Edits to a nanobody against an Alteromonas McjB C-terminal domain-containing protein

The target is the microcin J25-processing protein McjB C-terminal domain-containing protein from Alteromonas.

Target sequence: MLLNIVANWFYGVNWSVINSRQSRNSSGQEMKWFLVAWFKLAKWHLTINYRAYSVWRHEVVSPCHDLVISSSEGIDPMALIKQVDLAADHHLFKLNSLRRCVVQREMLVRNGVPATLHFGAYSKLGDTKVKCWLDVGGKLLNENPSEIAKYKELDLSKPKGIDWLAFLL

Starting nanobody, numbered sequentially along the chain: QVQLQESGGGLVQAGGSLRLSCAASGSVTSDWNKGWYRQAPGKEREFVAAIISGGRTNYADSVKGRFTISRDNAKNTVYLQMNSLKPEDTAVYYCAVVDPSYDYNIYWGQGTQVTVSS

Folding the sequences together gives this model.
């Protein structure tokens, strides 16, 4: 499914209105998120690279990760996501969109923000592009809506979608 | 620039064996995931086997125990050993490699025909 982001104007859904948890982040909280993200990124990089896909695929494909573990406490999802990206940019490993999105979702869910992970593909001139991204209640967190609209979402509940994921990792 | 050179296809009797090769060049390195897909006439392209940058392998259920994927990092080449071939294995086999950049780019070879006669 293309997210109906352009028609449902993400910008009309003000993050300050949805996220009563916004603007509670201090420099100390951001440093804690950076450090947690750094180690989670390392763990996931090693897991994806060296553990059998069957061991960890549930963290990527399972909709049960949409469940909120704790209540939201005014967390700004974009601030958290930015700290994960900052940690990834200053990392020892190359960290692609999958590794970043998995860590971002894991940290968002632990902080009471239900985030959904998506995979999409489109083919152009014989090549195939695949991207991983997140949303919260249909609002994109880490991607430009016009770019995401180009992708046809992969149905990870079907064997073909799972096979694509197993190859891409 | 990504360049993939496939070889080793052909005609073989059921129960026989073939070995496919795919030599990668250009920007492809040993940390790119490499694998094989196949497409039979009138069907969608389907996954066969992959070897991931860390060396672990994945196989489609339909080929487990019969096909073995391997690689030679010095030659930047991936191989598919196909044993106990069946008529349903008849397809065009495509080499594929995955750029490990932030977004995934999959590059495809031109394909090599494998025909298994009964």
């Amino acid at each position: 499914m293309l997210l109906n982001i352009v028609a449902n104007w993400f910008y009309g859904v003000n993050w300050s209105v949805i996220n009563s948890r916004q603007s509670r982040n201090s420099s100390g909280q951001e440093m804690k998120w950076f450090l947690v993200a750094w180690f989670k990124l390392a763990k996931w990089h090693l897991t994806i690279n060296y553990r059998a896909y069957s061991v960890w695929r549930h963290e990527v494909v399972s909709p049960c990760h949409d469940l909120v573990i704790s209540s939201s406490e005014g967390i700004d999802p974009m601030a958290l996501i930015k700290q994960v990206d900052l940690a990834a940019d200053h990392h020892l490993f190359k960290l692609n969109s999958l590794r970043r999105c998995v860590v971002q979702r894991e940290m968002l869910v632990r902080n009471g923000v239900p985030a959904t992970l998506h995979f999409g593909a489109y083919s152009k001139l014989g090549d195939t592009k695949v991207k991983c991204w997140l949303d919260v209640g249909g609002k994109l967190l880490n991607e430009n809506p016009s770019e995401i609209a180009k992708y046809k979402e992969l149905d990870l509940s079907k064997p073909k979608g799972i096979d694509w994921l197993a190859f891409l990792l | 620039q990504v360049q993939l050179q496939e070889s080793g296809g052909g005609l073989v009797q059921a129960g026989g064996s073939l070995r496919l090769s795919c030599a990668a060049s250009g920007s492809v390195t040993s940390d790119w995931n490499k694998g094989w897909y196949r497409q039979a006439p009138g069907k969608e392209r389907e996954f066969v086997a992959a070897i991931i940058s860390g060396g672990r392998t994945n196989y489609a259920d339909s080929v487990k125990g019969r096909f073995t994927i391997s690689r030679d990092n010095a030659k930047n080449t991936v191989y598919l050993q196909m044993n106990s071939l069946k008529p349903e294995d008849t397809a065009v086999y495509y080499c594929a490699v995955v750029d490990p950049s932030y977004d995934y780019n999959i590059y495809w070879g031109q394909g090599t025909q494998v025909t298994v006669s009964s």

All structures and outcomes described here are computed predictions, and none has been measured.

The first mutant changes Y to E at position 102 and I to Y at position 106, both in CDR3, and is expected to reduce affinity. Binder Y102 lies against target N96, S97 and R100, whereas E102 only grazes N96. Binder Y106 keeps the isoleucine's contacts and adds a hydrogen bond to the target W164 backbone. Losing the ring at 102 is the likelier cost, though neither edit is tested alone.

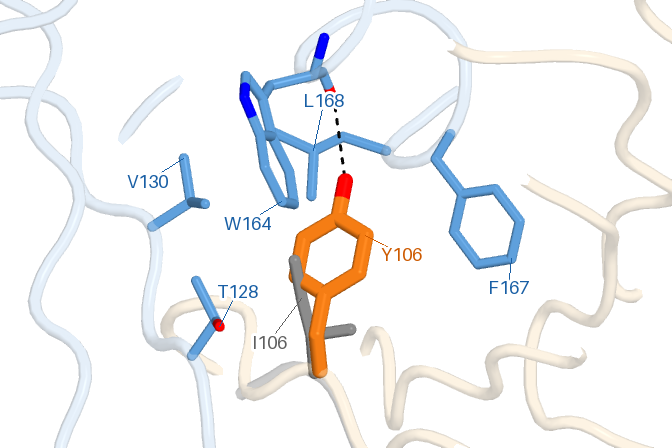
I to Y at position 106 beside target T128, V130, W164, F167 and L168, with the old side chain gray, the new one orange and target residues blue. Throughout, dashed lines are the polar contacts of just the one model drawn; the text counts only contacts that most of the models share.

Changing I to Y at position 52 and G to S at position 54, in CDR2, is expected to leave affinity about the same. Binder Y52 retains contact with target L169 and adds a hydrogen bond to the A166 backbone, while position 54 stays peripheral. Binder N33 loses backbone partners at target F167 and L168, which may offset the gain.

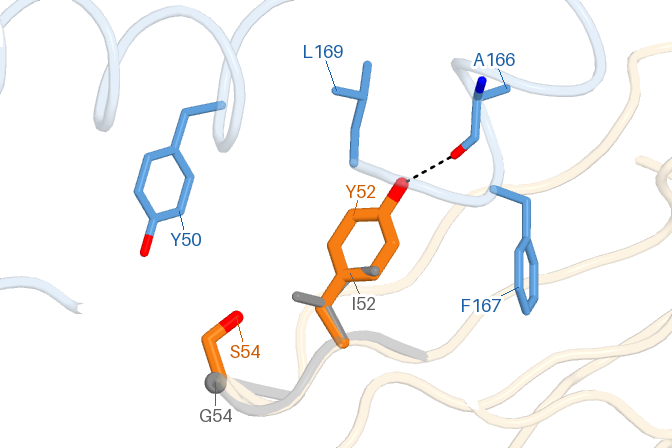
I to Y at position 52 and G to S at position 54 near target Y50, A166, F167 and L169, with the old binder overlaid on the new pose.

Next come I to K at position 52 and N to D at position 58, a CDR2 pair expected to enhance affinity. Binder K52 still touches target L169 and hydrogen-bonds to the backbones of A166 and L169, plausibly because its flexible amine can reach exposed carbonyls. Binder D58 gives up the asparagine's hydrogen bond to target A166. Both edits enter the best design so far.

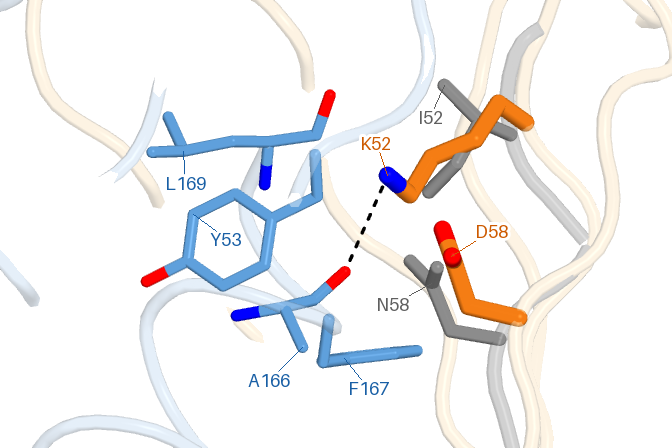
I to K at position 52 and N to D at position 58, with target Y53, A166, F167 and L169.

With G to Y at position 54 and Y to K at position 104, the mutant is expected to reduce affinity. Binder Y54 gains contact with target N49 and Y50. In CDR3, however, Y104 rests against target N96, L98, V130 and L168, and K104 keeps only N96, also losing a backbone pairing with V130. A charge probably suits this largely nonpolar site poorly, although Y54 may contribute.

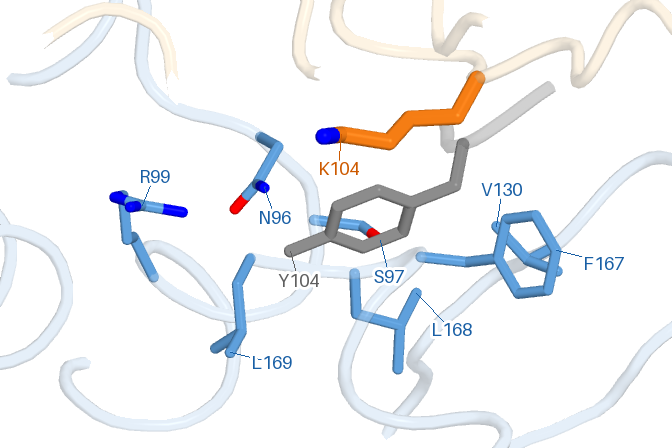
Y to K at position 104, with target N96, S97, R99, V130 and F167 to L169.

Two CDR3 edits, A to F at position 96 and D to H at position 103, are together expected to reduce affinity. Binder F96 meets target F167, as the alanine does, and finds no new partner. Binder H103 loses the aspartate's salt bridge to target K131 and hydrogen bond to S97. Either the missing charge or the added bulk could be responsible.

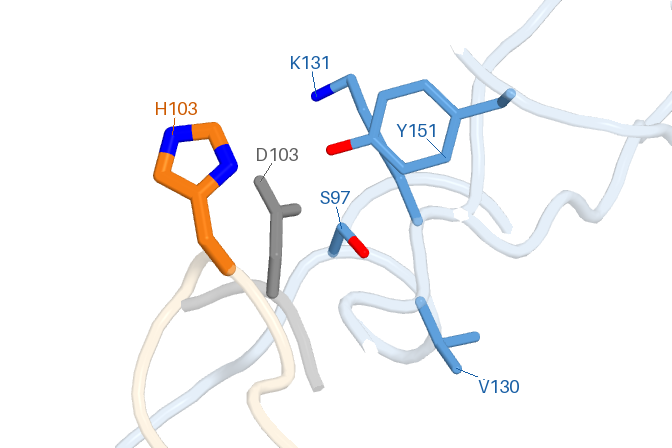
D to H at position 103, with target S97, V130, K131 and Y151.

Y to I at position 104, made alone, is expected to enhance affinity and is carried forward. Binder I104 gives up the tyrosine's hydrogen bond to target N96 and its contacts with L98 and L168. It still sits against N96 and V130, preserves the backbone pairing with V130 and reaches L169. Taken with the lysine mutant, this suggests that a compact hydrophobic side chain fits best here.

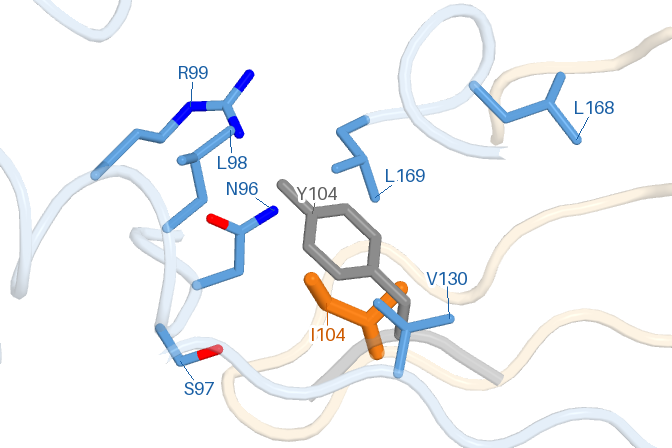
Y to I at position 104, with target N96 to R99, V130, L168 and L169.

The next mutant has S to D at position 53 and D to E at position 58, and no clear change in affinity is expected. Binder D53, like the serine, merely brushes the target near N49. Binder E58 lies against target F167 just as D58 now does. Neither CDR2 edit forms a salt bridge, and neither is kept.

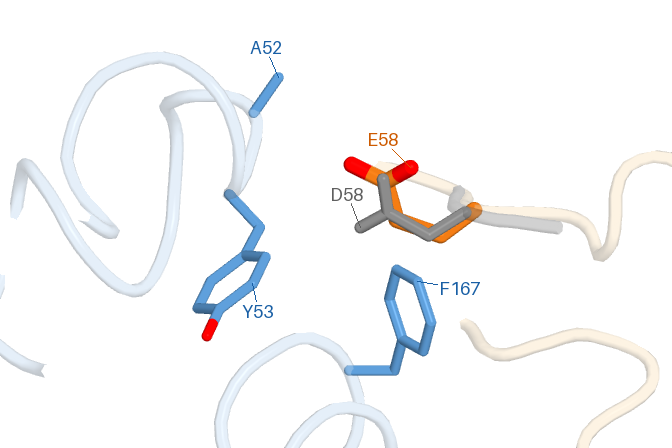
D to E at position 58, with target A52, Y53 and F167.

A to R at position 50 in CDR2, combined with Y to W at position 107 in CDR3, is expected to reduce affinity. Binder R50 trades the alanine's contact with target F167 for one with L169 and a hydrogen bond to the A166 backbone. Binder N33 and R56 lose hydrogen bonds, hinting that the long side chain disturbs its neighbors. Binder W107 touches target D127 as the tyrosine does, but its share is unresolved.

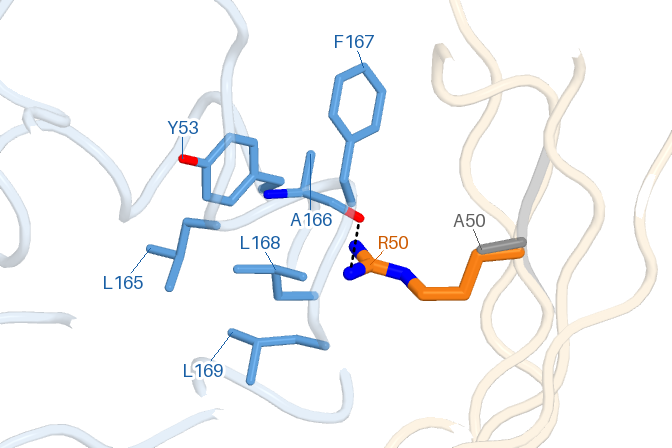
A to R at position 50, with target Y53 and L165 to L169.

Changing D to W at position 31 in CDR1 is expected to have little effect on affinity. Binder D31 forms a salt bridge with target K94, while W31 finds no lasting partner. That bridge therefore seems to contribute little. The best design so far keeps D31.

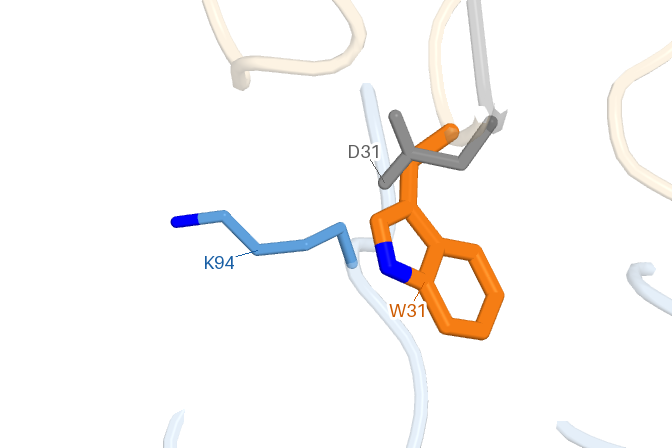
D to W at position 31, with target K94.

Together, D to L at position 58 and N to R at position 105 are expected to reduce affinity. Binder L58 largely withdraws from target F167. In CDR3, N105 lies against target D127 and K129; R105 forms a salt bridge with D127 but brings its positive charge close to K129. Repulsion may cancel the bridge, though the edit at 58 could also explain the outcome.

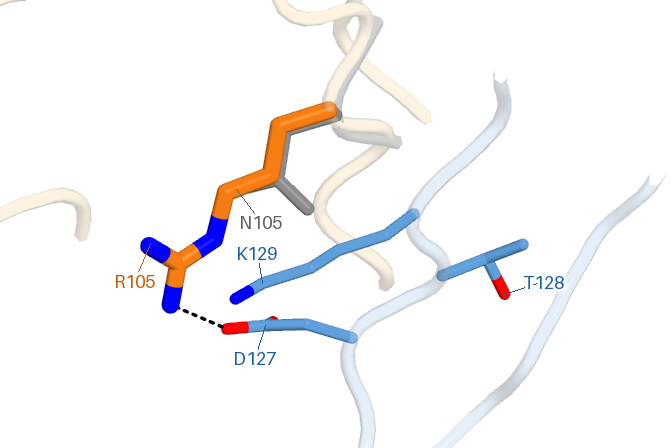
N to R at position 105, with target D127, T128 and K129.

A single edit, I to R at position 106, is expected to reduce affinity sharply. The backbone pairing with target T128 survives, but binder R106 leaves V130 and L168, the isoleucine's partners, for W164 and F167. Placing a charge in this hydrophobic patch is probably costly, since it sheds water without gaining an acidic partner.

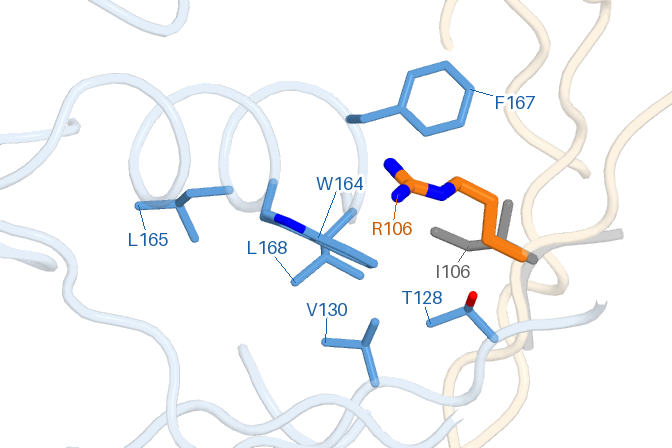
I to R at position 106, with target T128, V130, W164, L165, F167 and L168.

The mutant with R to Y at position 56 and Y to I at position 107 is expected to enhance affinity, and becomes the best design so far. In CDR2, Y56 covers target Y50, R51 and A52 as the arginine does, but hydrogen-bonds to the backbone of A52 instead of R51. A neutral ring may be more comfortable beside the positive R51. Binder I107 mostly releases target D127, which gains a hydrogen bond from binder N105. The credit cannot be divided between the edits.

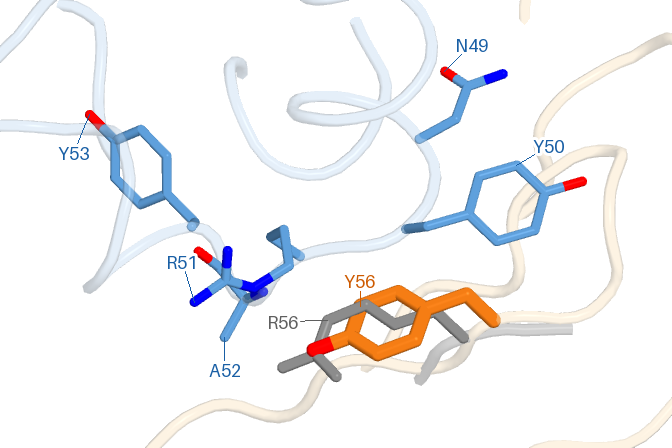
R to Y at position 56, with target N49 to Y53.

In CDR1, N to Y at position 33 is expected to reduce affinity. Binder Y33 reaches further, hydrogen-bonding to target N49 and R99 and touching L169, but loses the asparagine's hydrogen bond to the L168 backbone. A short polar side chain may fit better against the end of the target chain, despite making fewer contacts.

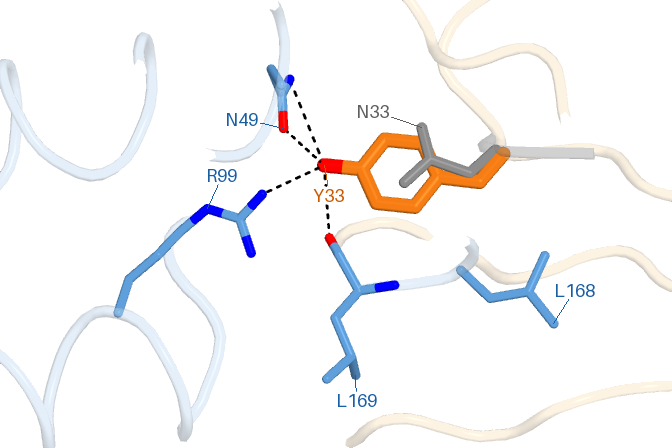
N to Y at position 33, with target N49, R99, L168 and L169.

Reverting K to I at position 52 is expected to reduce affinity. Binder K52 by now hydrogen-bonds to the backbones of target I48, F167 and L169, whereas I52 only rests against N49. Nearby, binder Y56 loses much of its hold on target Y50 to A52. This isolates a benefit of the lysine, whose hydrogen bonds apparently outweigh its closeness to the positive target R99.

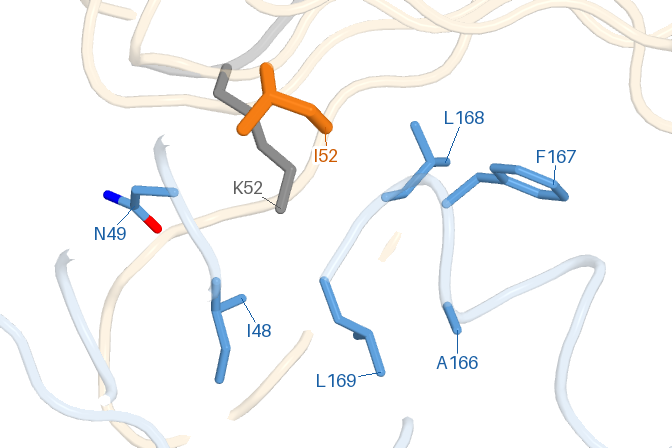
K to I at position 52, with target I48, N49 and A166 to L169.

G to W at position 35 in CDR1 is expected to reduce affinity greatly. Binder G35 scarcely meets target L168, while W35 contacts A166, F167 and L169 and hydrogen-bonds to the A166 backbone. The nanobody settles in a different position, however, and binder N33 and Y37 lose their hydrogen bonds to target L168 and W164. The glycine probably leaves room that the target's C-terminal helix needs.

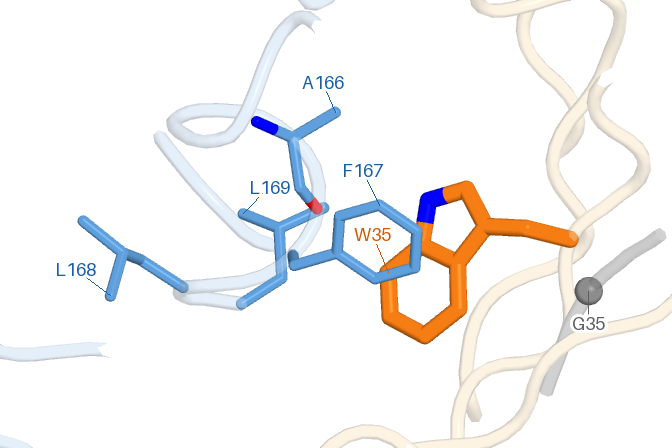
G to W at position 35, with target A166 to L169.

The best design overall carries I to K at position 52, R to Y at position 56, N to D at position 58, Y to I at position 104 and Y to I at position 107. Its modelled interface is confident, and its predicted affinity is far above that of the starting nanobody.

Final sequence: QVQLQESGGGLVQAGGSLRLSCAASGSVTSDWNKGWYRQAPGKEREFVAAIKSGGYTDYADSVKGRFTISRDNAKNTVYLQMNSLKPEDTAVYYCAVVDPSYDINIIWGQGTQVTVSS

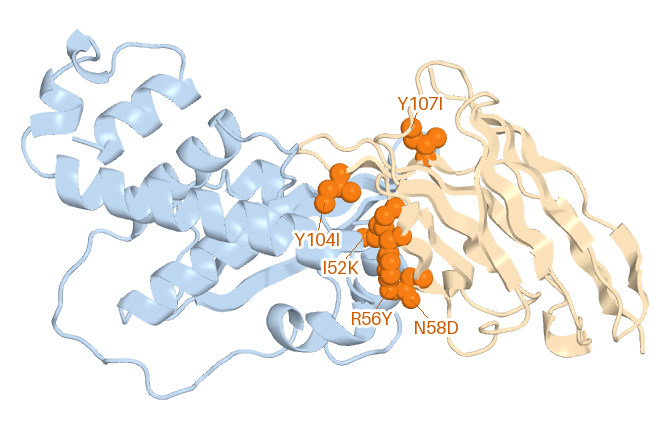
The final complex, with the target pale blue, the binder pale orange and side chains that differ from the start as orange spheres.

Against this target, the predictions favor a binder that cradles the hydrophobic C-terminal stretch, W164 to L169, and pairs its CDR3 backbone with the strand at T128 and V130. Isoleucine suits binder positions 104 and 106, which lie between these two features. Binder framework residues Y37, F47 and W108 add aromatic cover, while G35 and probably A50 should stay small. The target's exposed backbone calls for hydrogen-bond donors, namely a short asparagine at binder position 33 and a lysine at 52. With less certainty, because they were changed only in pairs, the predictions also favor binder Y56, Y102, D103, a neutral N105 and an acidic residue at 58. Binder positions 31 and 53 appear tolerant.

The edits to avoid, on these predictions, are positive charge at binder positions 104 and 106 and bulk at 33, 35 and possibly 50. Extra contacts from a larger side chain are not expected to help when they displace those already holding the target's C-terminus.